Fitting a minibinder to a Candidatus Moranbacteria endonuclease

The binder covers a surface of a Candidatus Moranbacteria endonuclease where a helix lies beside a strand. Leucine and isoleucine side chains form a nonpolar patch there, bordered by charged residues and accessible backbone groups. All structures and binding outcomes here are computed predictions, with no assay behind them.

Target sequence: MITVYALYDRISEQIYVGMTNDLERRISEHKRGQSFYTKRFKDFHLIYSEEFANYVDGRKKEKSLKNASGKEFLRGLIKQAGVV

Starting minibinder, 63 residues: QSEREARQIRNIARTLVVEAKVSGKVSGAQRERLDRLLDEVRRLASQGRFDEARRVVREIMAQ

This is the structural model for those sequences.
């Protein structure tokens, strides 16, 4: 019931990783500029999401995506999606 | 292997549907169509019908 997700901003080329129990609501909040880290994102997209049955497993995935190898994996997804 | 593949397809489909719903002006009818396509992906993946599920993912992408 926990979703780990990643946003990619095409302008700053930054990646944000987060967790939520309601993915669509949370992404809508990001799009409306209602989140501290991402209100400076100019042109961002949801590039990854994955559901986990519990907080512990979701937290492990979130942490793994924030380290160097996790960021490399996410940049690979950006390349596959044709985002320059 | 089979459970992993089903999970991967479902995750991709959900990611695409949520991005489509939040990235533009999507009508109520289009939102319902996206929900039906996601449900179909989930059903096909649970049945191990992965090639059919991937075709529905491509339809989501074309929305």

The binder's first helix lays Asn11, Arg14, Thr15, Val18, Glu19, Lys21 and Val22 against this surface, and its second helix adds Arg31. Each variant is made from, and compared with, the best design so far, called the incumbent.

If Glu19→Asp is made, binding to the target is predicted to be better. The binder's glutamate forms a salt bridge with target Lys31, rests against His45 and Leu46, and hydrogen-bonds to His45 and the Leu46 backbone. Aspartate, one methylene shorter, gives up the salt bridge and keeps the rest. A less flexible side chain may hold those bonds at lower cost. Asp19 is carried forward.

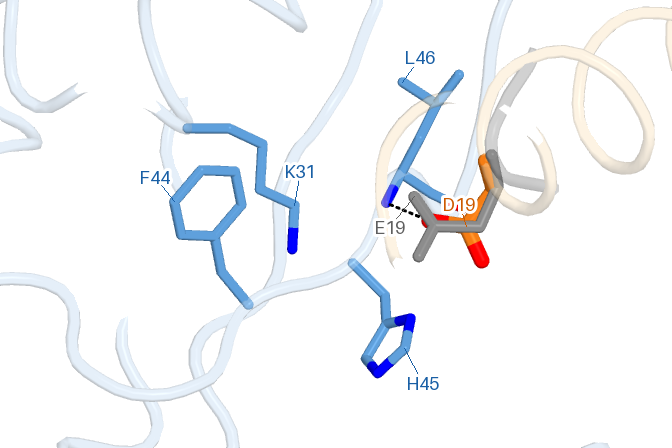
Glu19→Asp, with the old side chain gray, the new one orange, and target Lys31, Phe44, His45 and Leu46 blue. These views use one predicted model apiece and draw its polar contacts as dashes; the text goes by what most predictions agree on, which may be fewer bonds.

The Arg10→Lys variant, set against the incumbent, is predicted to be a roughly equivalent binder. Neither side chain makes a lasting contact with the target from this first-helix position, and the positive charge is preserved. The incumbent keeps Arg10.

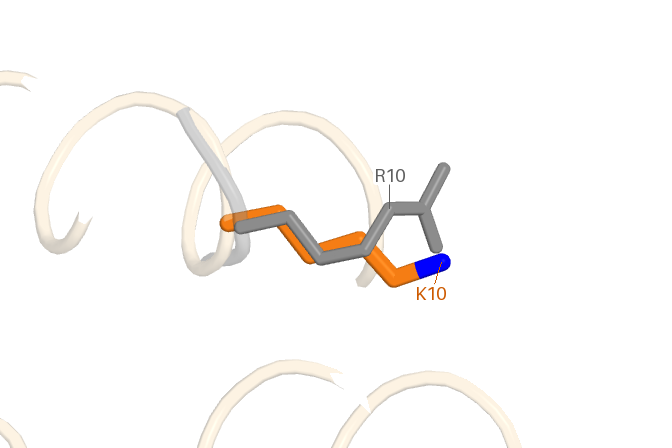
Arg10→Lys, with no target residue near enough to draw.

The variant combining Arg10→Glu, Val18→Phe and Val22→Ser is compared with the incumbent, and its predicted binding is far worse. Binder position 10 stays off the interface. Phe18 retains the valine's contacts with target Leu23, Glu24 and Leu46 but loses Ile27. Where Val22 leans on target Ile27 and Lys31, serine only grazes Glu24 and Ile27. The binder shifts, gaining contacts elsewhere while its Arg14 leaves target Thr3 and Leu23. Disrupted nonpolar packing is a plausible cause, though no mutation is isolated.

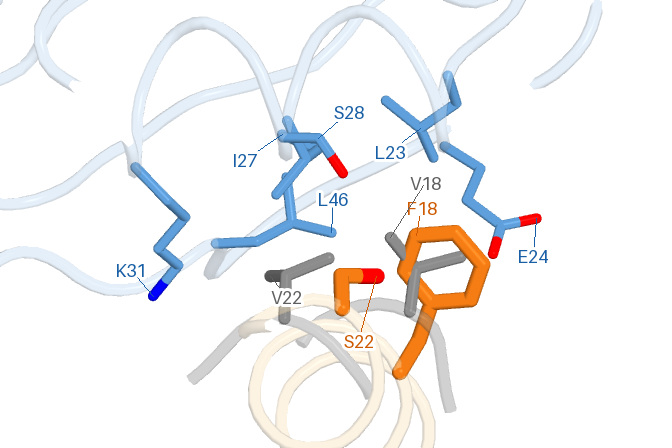
Val18→Phe and Val22→Ser beside target Leu23, Glu24, Ile27, Ser28, Lys31 and Leu46.

Here Val26→Leu is examined, and modelled binding is essentially unaffected. The residue sits in a binder loop, where neither valine nor the larger leucine steadily engages the target. Val26 stays.

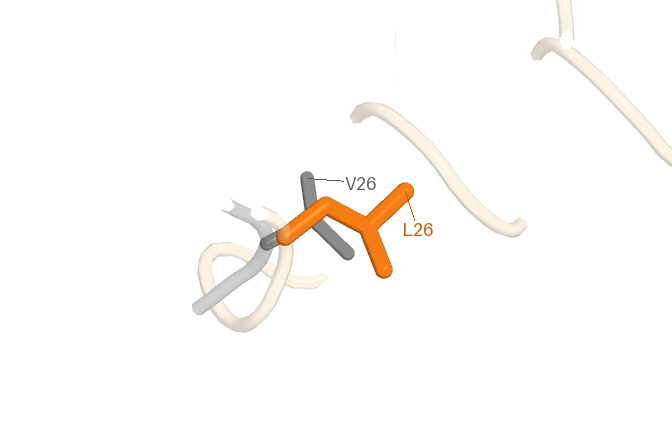
Val26→Leu, with no target residue within drawing range.

If Arg14→Lys, Thr15→Trp and Asp19→Thr are made together, binding is expected to be far poorer. The binder moves to a different pose. Lys14 touches target Leu46 in place of the arginine's Thr3, Leu23 and Glu51. Trp15 abandons the threonine's hydrogen bonds to target Ser49 and lies against Ile27, Lys31 and Phe44 through Leu46. Thr19 meets target Lys31, without the aspartate's bonds to His45 and Leu46. The new packing apparently cannot replace the polar contacts along the strand.

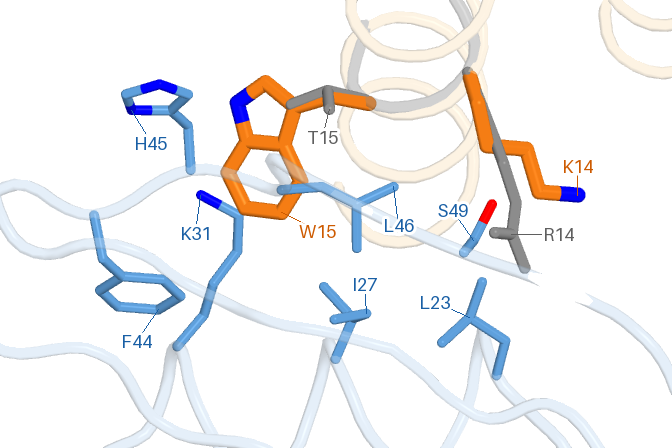
Thr15→Trp and Arg14→Lys near target Leu23, Ile27, Lys31, Phe44, His45, Leu46 and Ser49, with the old binder overlaid on the new pose.

The Glu32→Arg variant is predicted to bind about as well as the incumbent. This mutation reverses a charge on the binder's second helix, but neither residue has a stable partner on the target, which probably explains the tolerance. The incumbent is unchanged.

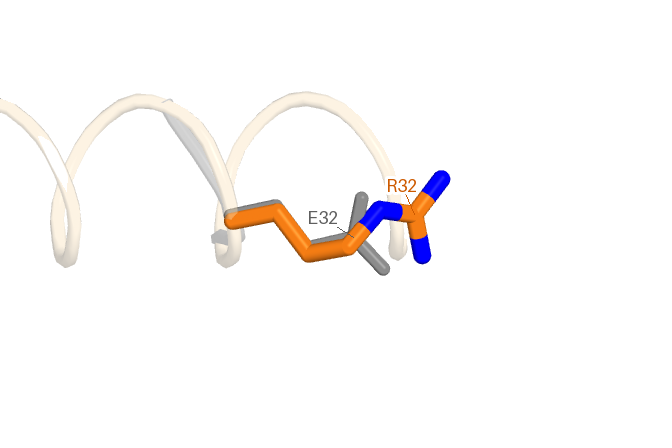
Glu32→Arg, with no target residue close enough to show.

The variant with Arg14→Lys, Val22→Asn and Arg31→Tyr is weighed against the incumbent, and its computed binding is far worse. No reliable placement emerges, so its new contacts are unknown. In the incumbent, Arg14 and Arg31 form salt bridges with target Glu51 and Glu24, respectively, while Val22 covers target Ile27 and Lys31. Shortening one cation, removing another and making the valine polar could each contribute.

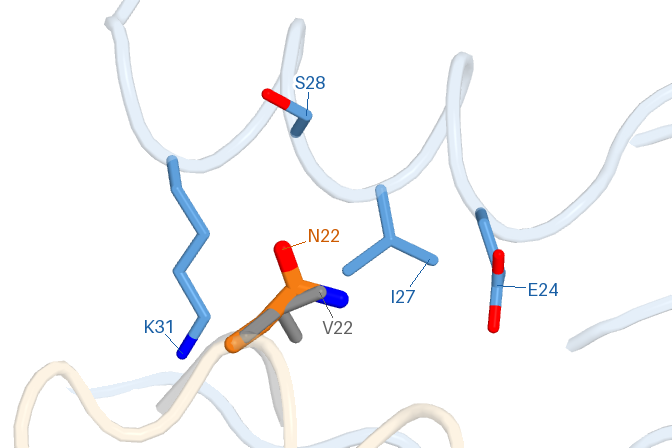
Val22→Asn with target Glu24, Ile27, Ser28 and Lys31.

Here Val18→Thr is examined, and predicted binding is diminished. The incumbent's valine nestles among target Leu23, Glu24, Ile27 and Leu46. Threonine keeps only the leucines, and binder Lys21 also stops packing against target Glu24. Because threonine has nearly valine's shape, with a hydroxyl replacing a methyl, the result suggests that this site prefers nonpolar chemistry.

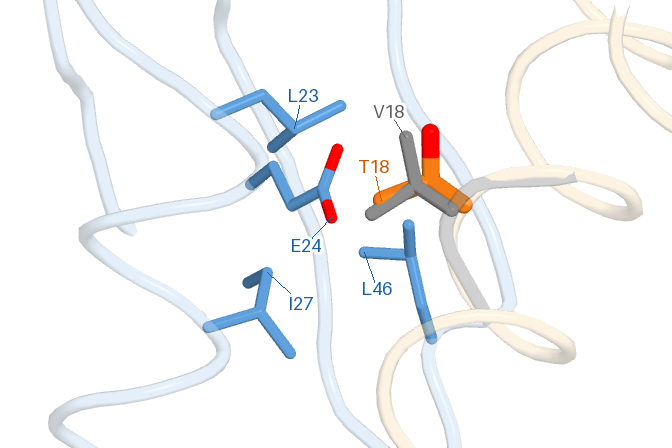
Val18→Thr among target Leu23, Glu24, Ile27 and Leu46.

If Val18→Thr, Ser23→Arg and Arg31→His are combined, binding is predicted to be far poorer. Thr18 touches only target Leu46. Binder Arg23 reaches further than serine, forming a salt bridge with target Asp43 and hydrogen bonds with His45 and the Phe44 backbone. However, target Glu24 loses its salt bridges to binder positions 21 and 31. The losses on the target helix seem to outweigh the new bonds.

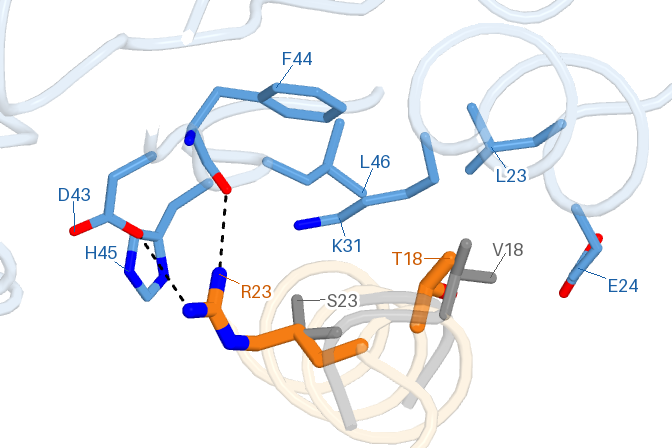
Val18→Thr and Ser23→Arg with target Leu23, Glu24, Lys31, Asp43, Phe44, His45 and Leu46.

The Thr15→Glu variant, set against the incumbent, is modelled as a far weaker binder. Like threonine, glutamate lies along target Leu46, Ile47 and Tyr48 and hydrogen-bonds to Ser49, so local contacts alone do not explain the drop. The whole binder shifts, however, picking up other contacts as its Asn11 leaves target Glu50 and its Arg14 leaves target Thr3 and Leu23. The longer, charged side chain may fit only by displacing its neighbours.

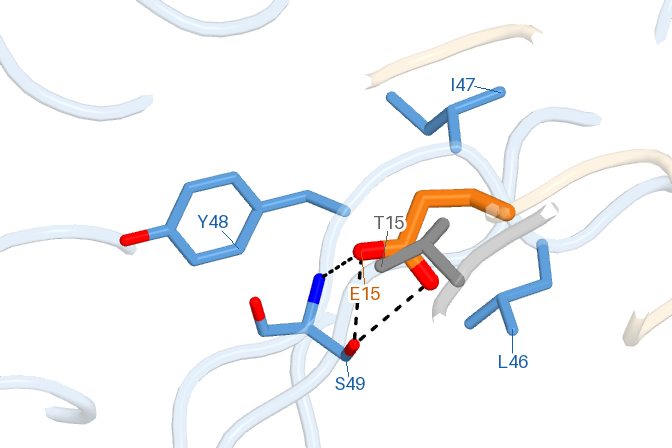
Thr15→Glu alongside target Leu46, Ile47, Tyr48 and Ser49.

The Arg14→Ile variant is compared with the incumbent, and its predicted binding is far worse. Isoleucine still touches target Glu51, but lacks the arginine's salt bridge to it, the hydrogen bond to Thr3 and the contact with Leu23. Further along, binder Thr15 loses target Tyr48 and binder Asp19 loses target His45. Arginine's reach and charged tip may therefore help seat the whole helix.

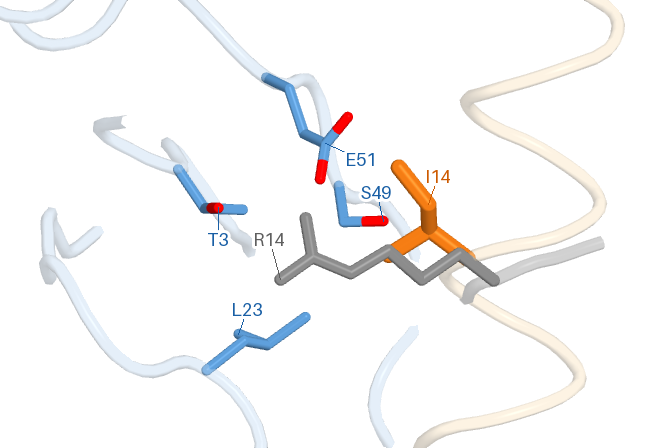
Arg14→Ile near target Thr3, Leu23, Ser49 and Glu51.

Here Val18→Ile, Lys21→Arg and Arg31→Glu are examined together, and computed binding is greatly diminished. The binder cannot be placed with confidence. In the incumbent, Lys21 and Arg31 both pair with target Glu24, so a glutamate at binder position 31 could turn attraction into repulsion. Added bulk at positions 18 and 21 might also matter, and these effects cannot be separated.

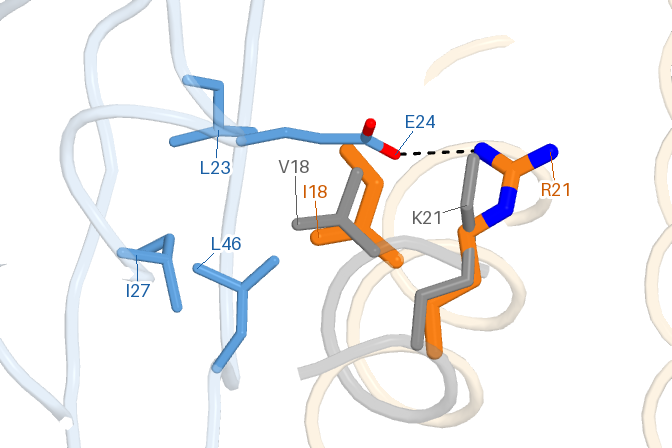
Val18→Ile and Lys21→Arg with target Leu23, Glu24, Ile27 and Leu46.

If Ile12→Pro, Ser23→Thr and Glu32→Arg are made together, binding is predicted to be better. Binder Ser23 only brushes target Lys31, Phe44 and His45, whereas threonine, with its extra methyl, rests on Phe44 and hydrogen-bonds to His45. Binder positions 12 and 32 have no lasting target contact before or after. Elsewhere, binder Asn11 gains a hydrogen bond to the target Glu51 backbone, while binder Val18 and Lys21 lose packing against target Glu24.

Thr23 offers the most visible explanation, and Glu32→Arg alone makes little predicted difference. Yet proline, which usually disturbs a helix, could adjust the neighbouring Asn11, so no single mutation earns the credit. All three pass into the new incumbent.

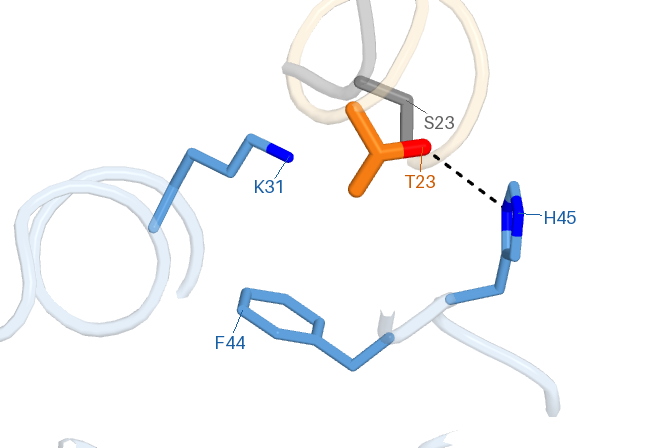
Ser23→Thr beside target Lys31, Phe44 and His45.

The variant carrying Arg14→Gly, Asp19→Thr and Val22→His is predicted to be a far weaker binder than this incumbent. Its bound arrangement is uncertain. Glycine removes the side chain that pairs with target Glu51, threonine replaces the carboxylate at target His45 and Leu46, and histidine puts a polar ring where valine now meets target Ile27 and Ser28. Any of these could be costly.

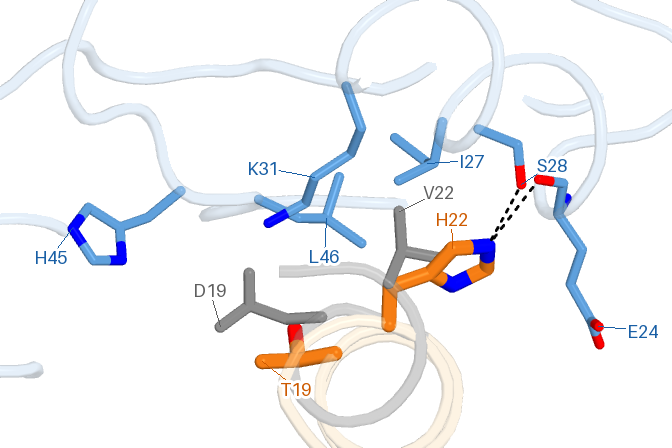
Val22→His and Asp19→Thr with target Glu24, Ile27, Ser28, Lys31, His45 and Leu46.

The Asn11→Lys variant is weighed against the incumbent, and its modelled binding is far worse. Lysine keeps the contact with target Glu50, adds a salt bridge to it and touches Ser49. It gives up the asparagine's hydrogen bond to the target Glu51 backbone, and binder Val18 loses target Ile27. A well-placed backbone bond may be worth more here than a charge pair made by a flexible side chain.

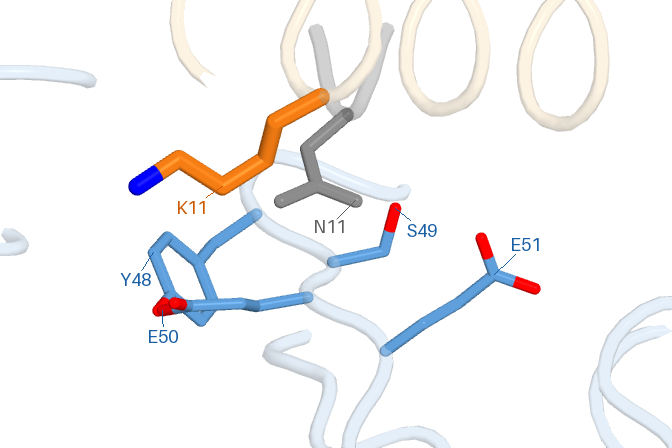
Asn11→Lys along target Tyr48, Ser49, Glu50 and Glu51.

Here Asn11→His, Thr15→Trp and Thr23→Tyr are examined, and expected binding falls steeply. There is no trustworthy model of the complex. The incumbent's three compact residues follow the target strand from Phe44 to Glu51, each hydrogen-bonding to it. Replacing them all with rings plausibly prevents such a close approach.

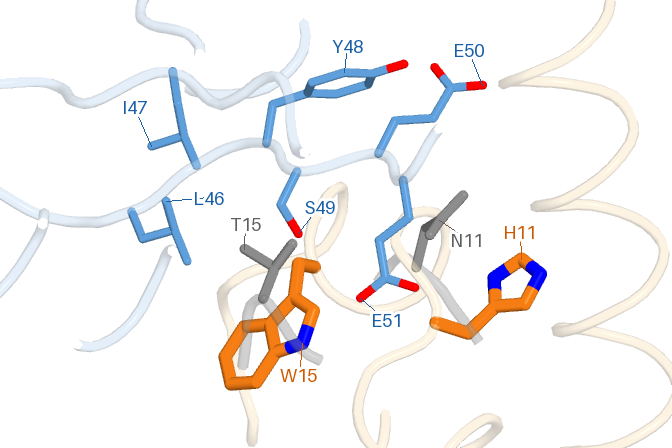
Thr15→Trp and Asn11→His beside target Leu46 through Glu51.

If Arg14→Asp is made, binding is predicted to be far poorer. No dependable pose is found, so the explanation rests on the arginine's contacts with target Thr3, Leu23 and Glu51. Aspartate is probably too short to reproduce them and may repel Glu51. As with isoleucine, the position loses both length and positive charge.

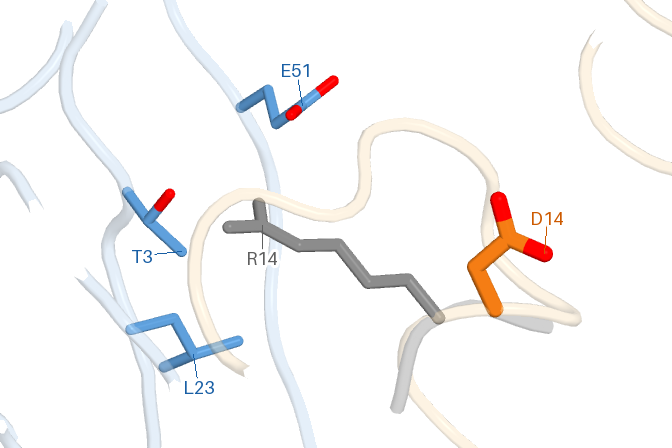
Arg14→Asp near target Thr3, Leu23 and Glu51, with the variant overlaid on the earlier design's pose.

The variant with Asn11→Met, Lys21→Tyr and Val22→Ile, set against the incumbent, is computed to be a far weaker binder. Its position on the target is unresolved. Methionine lacks the amide suited to the target Glu51 backbone, tyrosine cannot form a salt bridge with target Glu24, and isoleucine adds bulk by target Ile27 and Ser28. Each mutation's share is unknown.

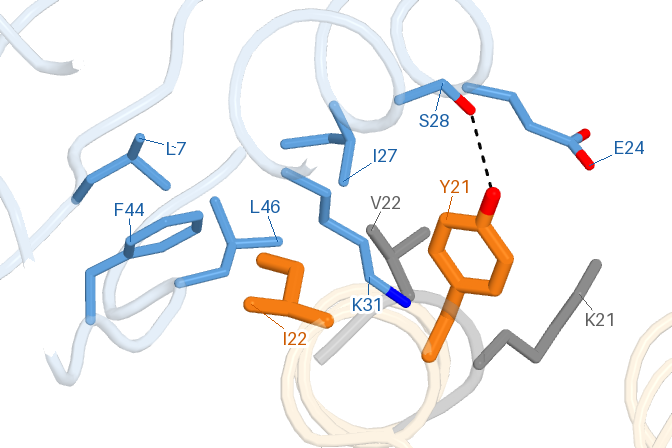
Val22→Ile and Lys21→Tyr with target residues including Glu24, Ile27, Ser28 and Lys31.

The best design overall carries Ile12→Pro, Glu19→Asp, Ser23→Thr and Glu32→Arg. It is predicted to bind far better than the starting design, with a confidently modelled interface.

Final sequence: QSEREARQIRNPARTLVVDAKVTGKVSGAQRRRLDRLLDEVRRLASQGRFDEARRVVREIMAQ

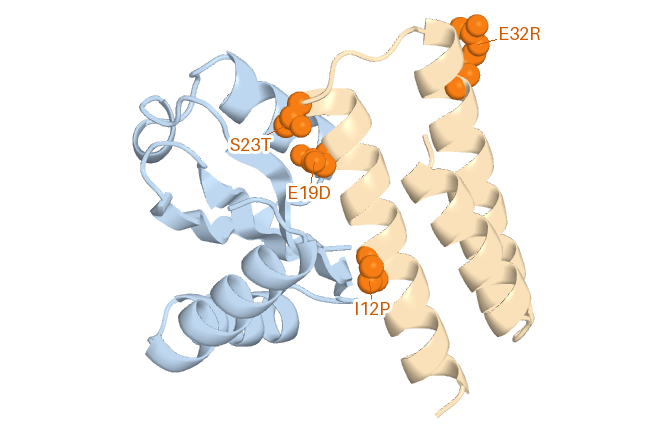
The final complex, with the target pale blue, the binder pale orange and side chains that differ from the start as orange spheres.

The predictions favor a helix that follows the target strand with compact hydrogen-bonding residues. Binder Asn11 serves the target Glu51 backbone, Thr15 serves target Ser49, and Asp19, preferred over glutamate, serves target His45 and the Leu46 backbone. Binder Thr23 extends this row to target Phe44, though its predicted benefit appears only alongside Pro12 and Arg32. Position 14 favors a long, positive arginine reaching target Thr3 and Glu51.

Toward the target helix, the predictions favor a small nonpolar valine at binder position 18. Combined mutations also suggest keeping Val22 against target Ile27, and Lys21 and Arg31 beside target Glu24. The changes to avoid are shortening Arg14 or removing its charge, making position 18 polar, placing long charged residues at 11 or 15, and crowding the interface with rings. The single mutations at binder positions 10, 26 and 32 change little, and a new salt bridge is a poor guide to predicted binding when it comes at the expense of the existing fit.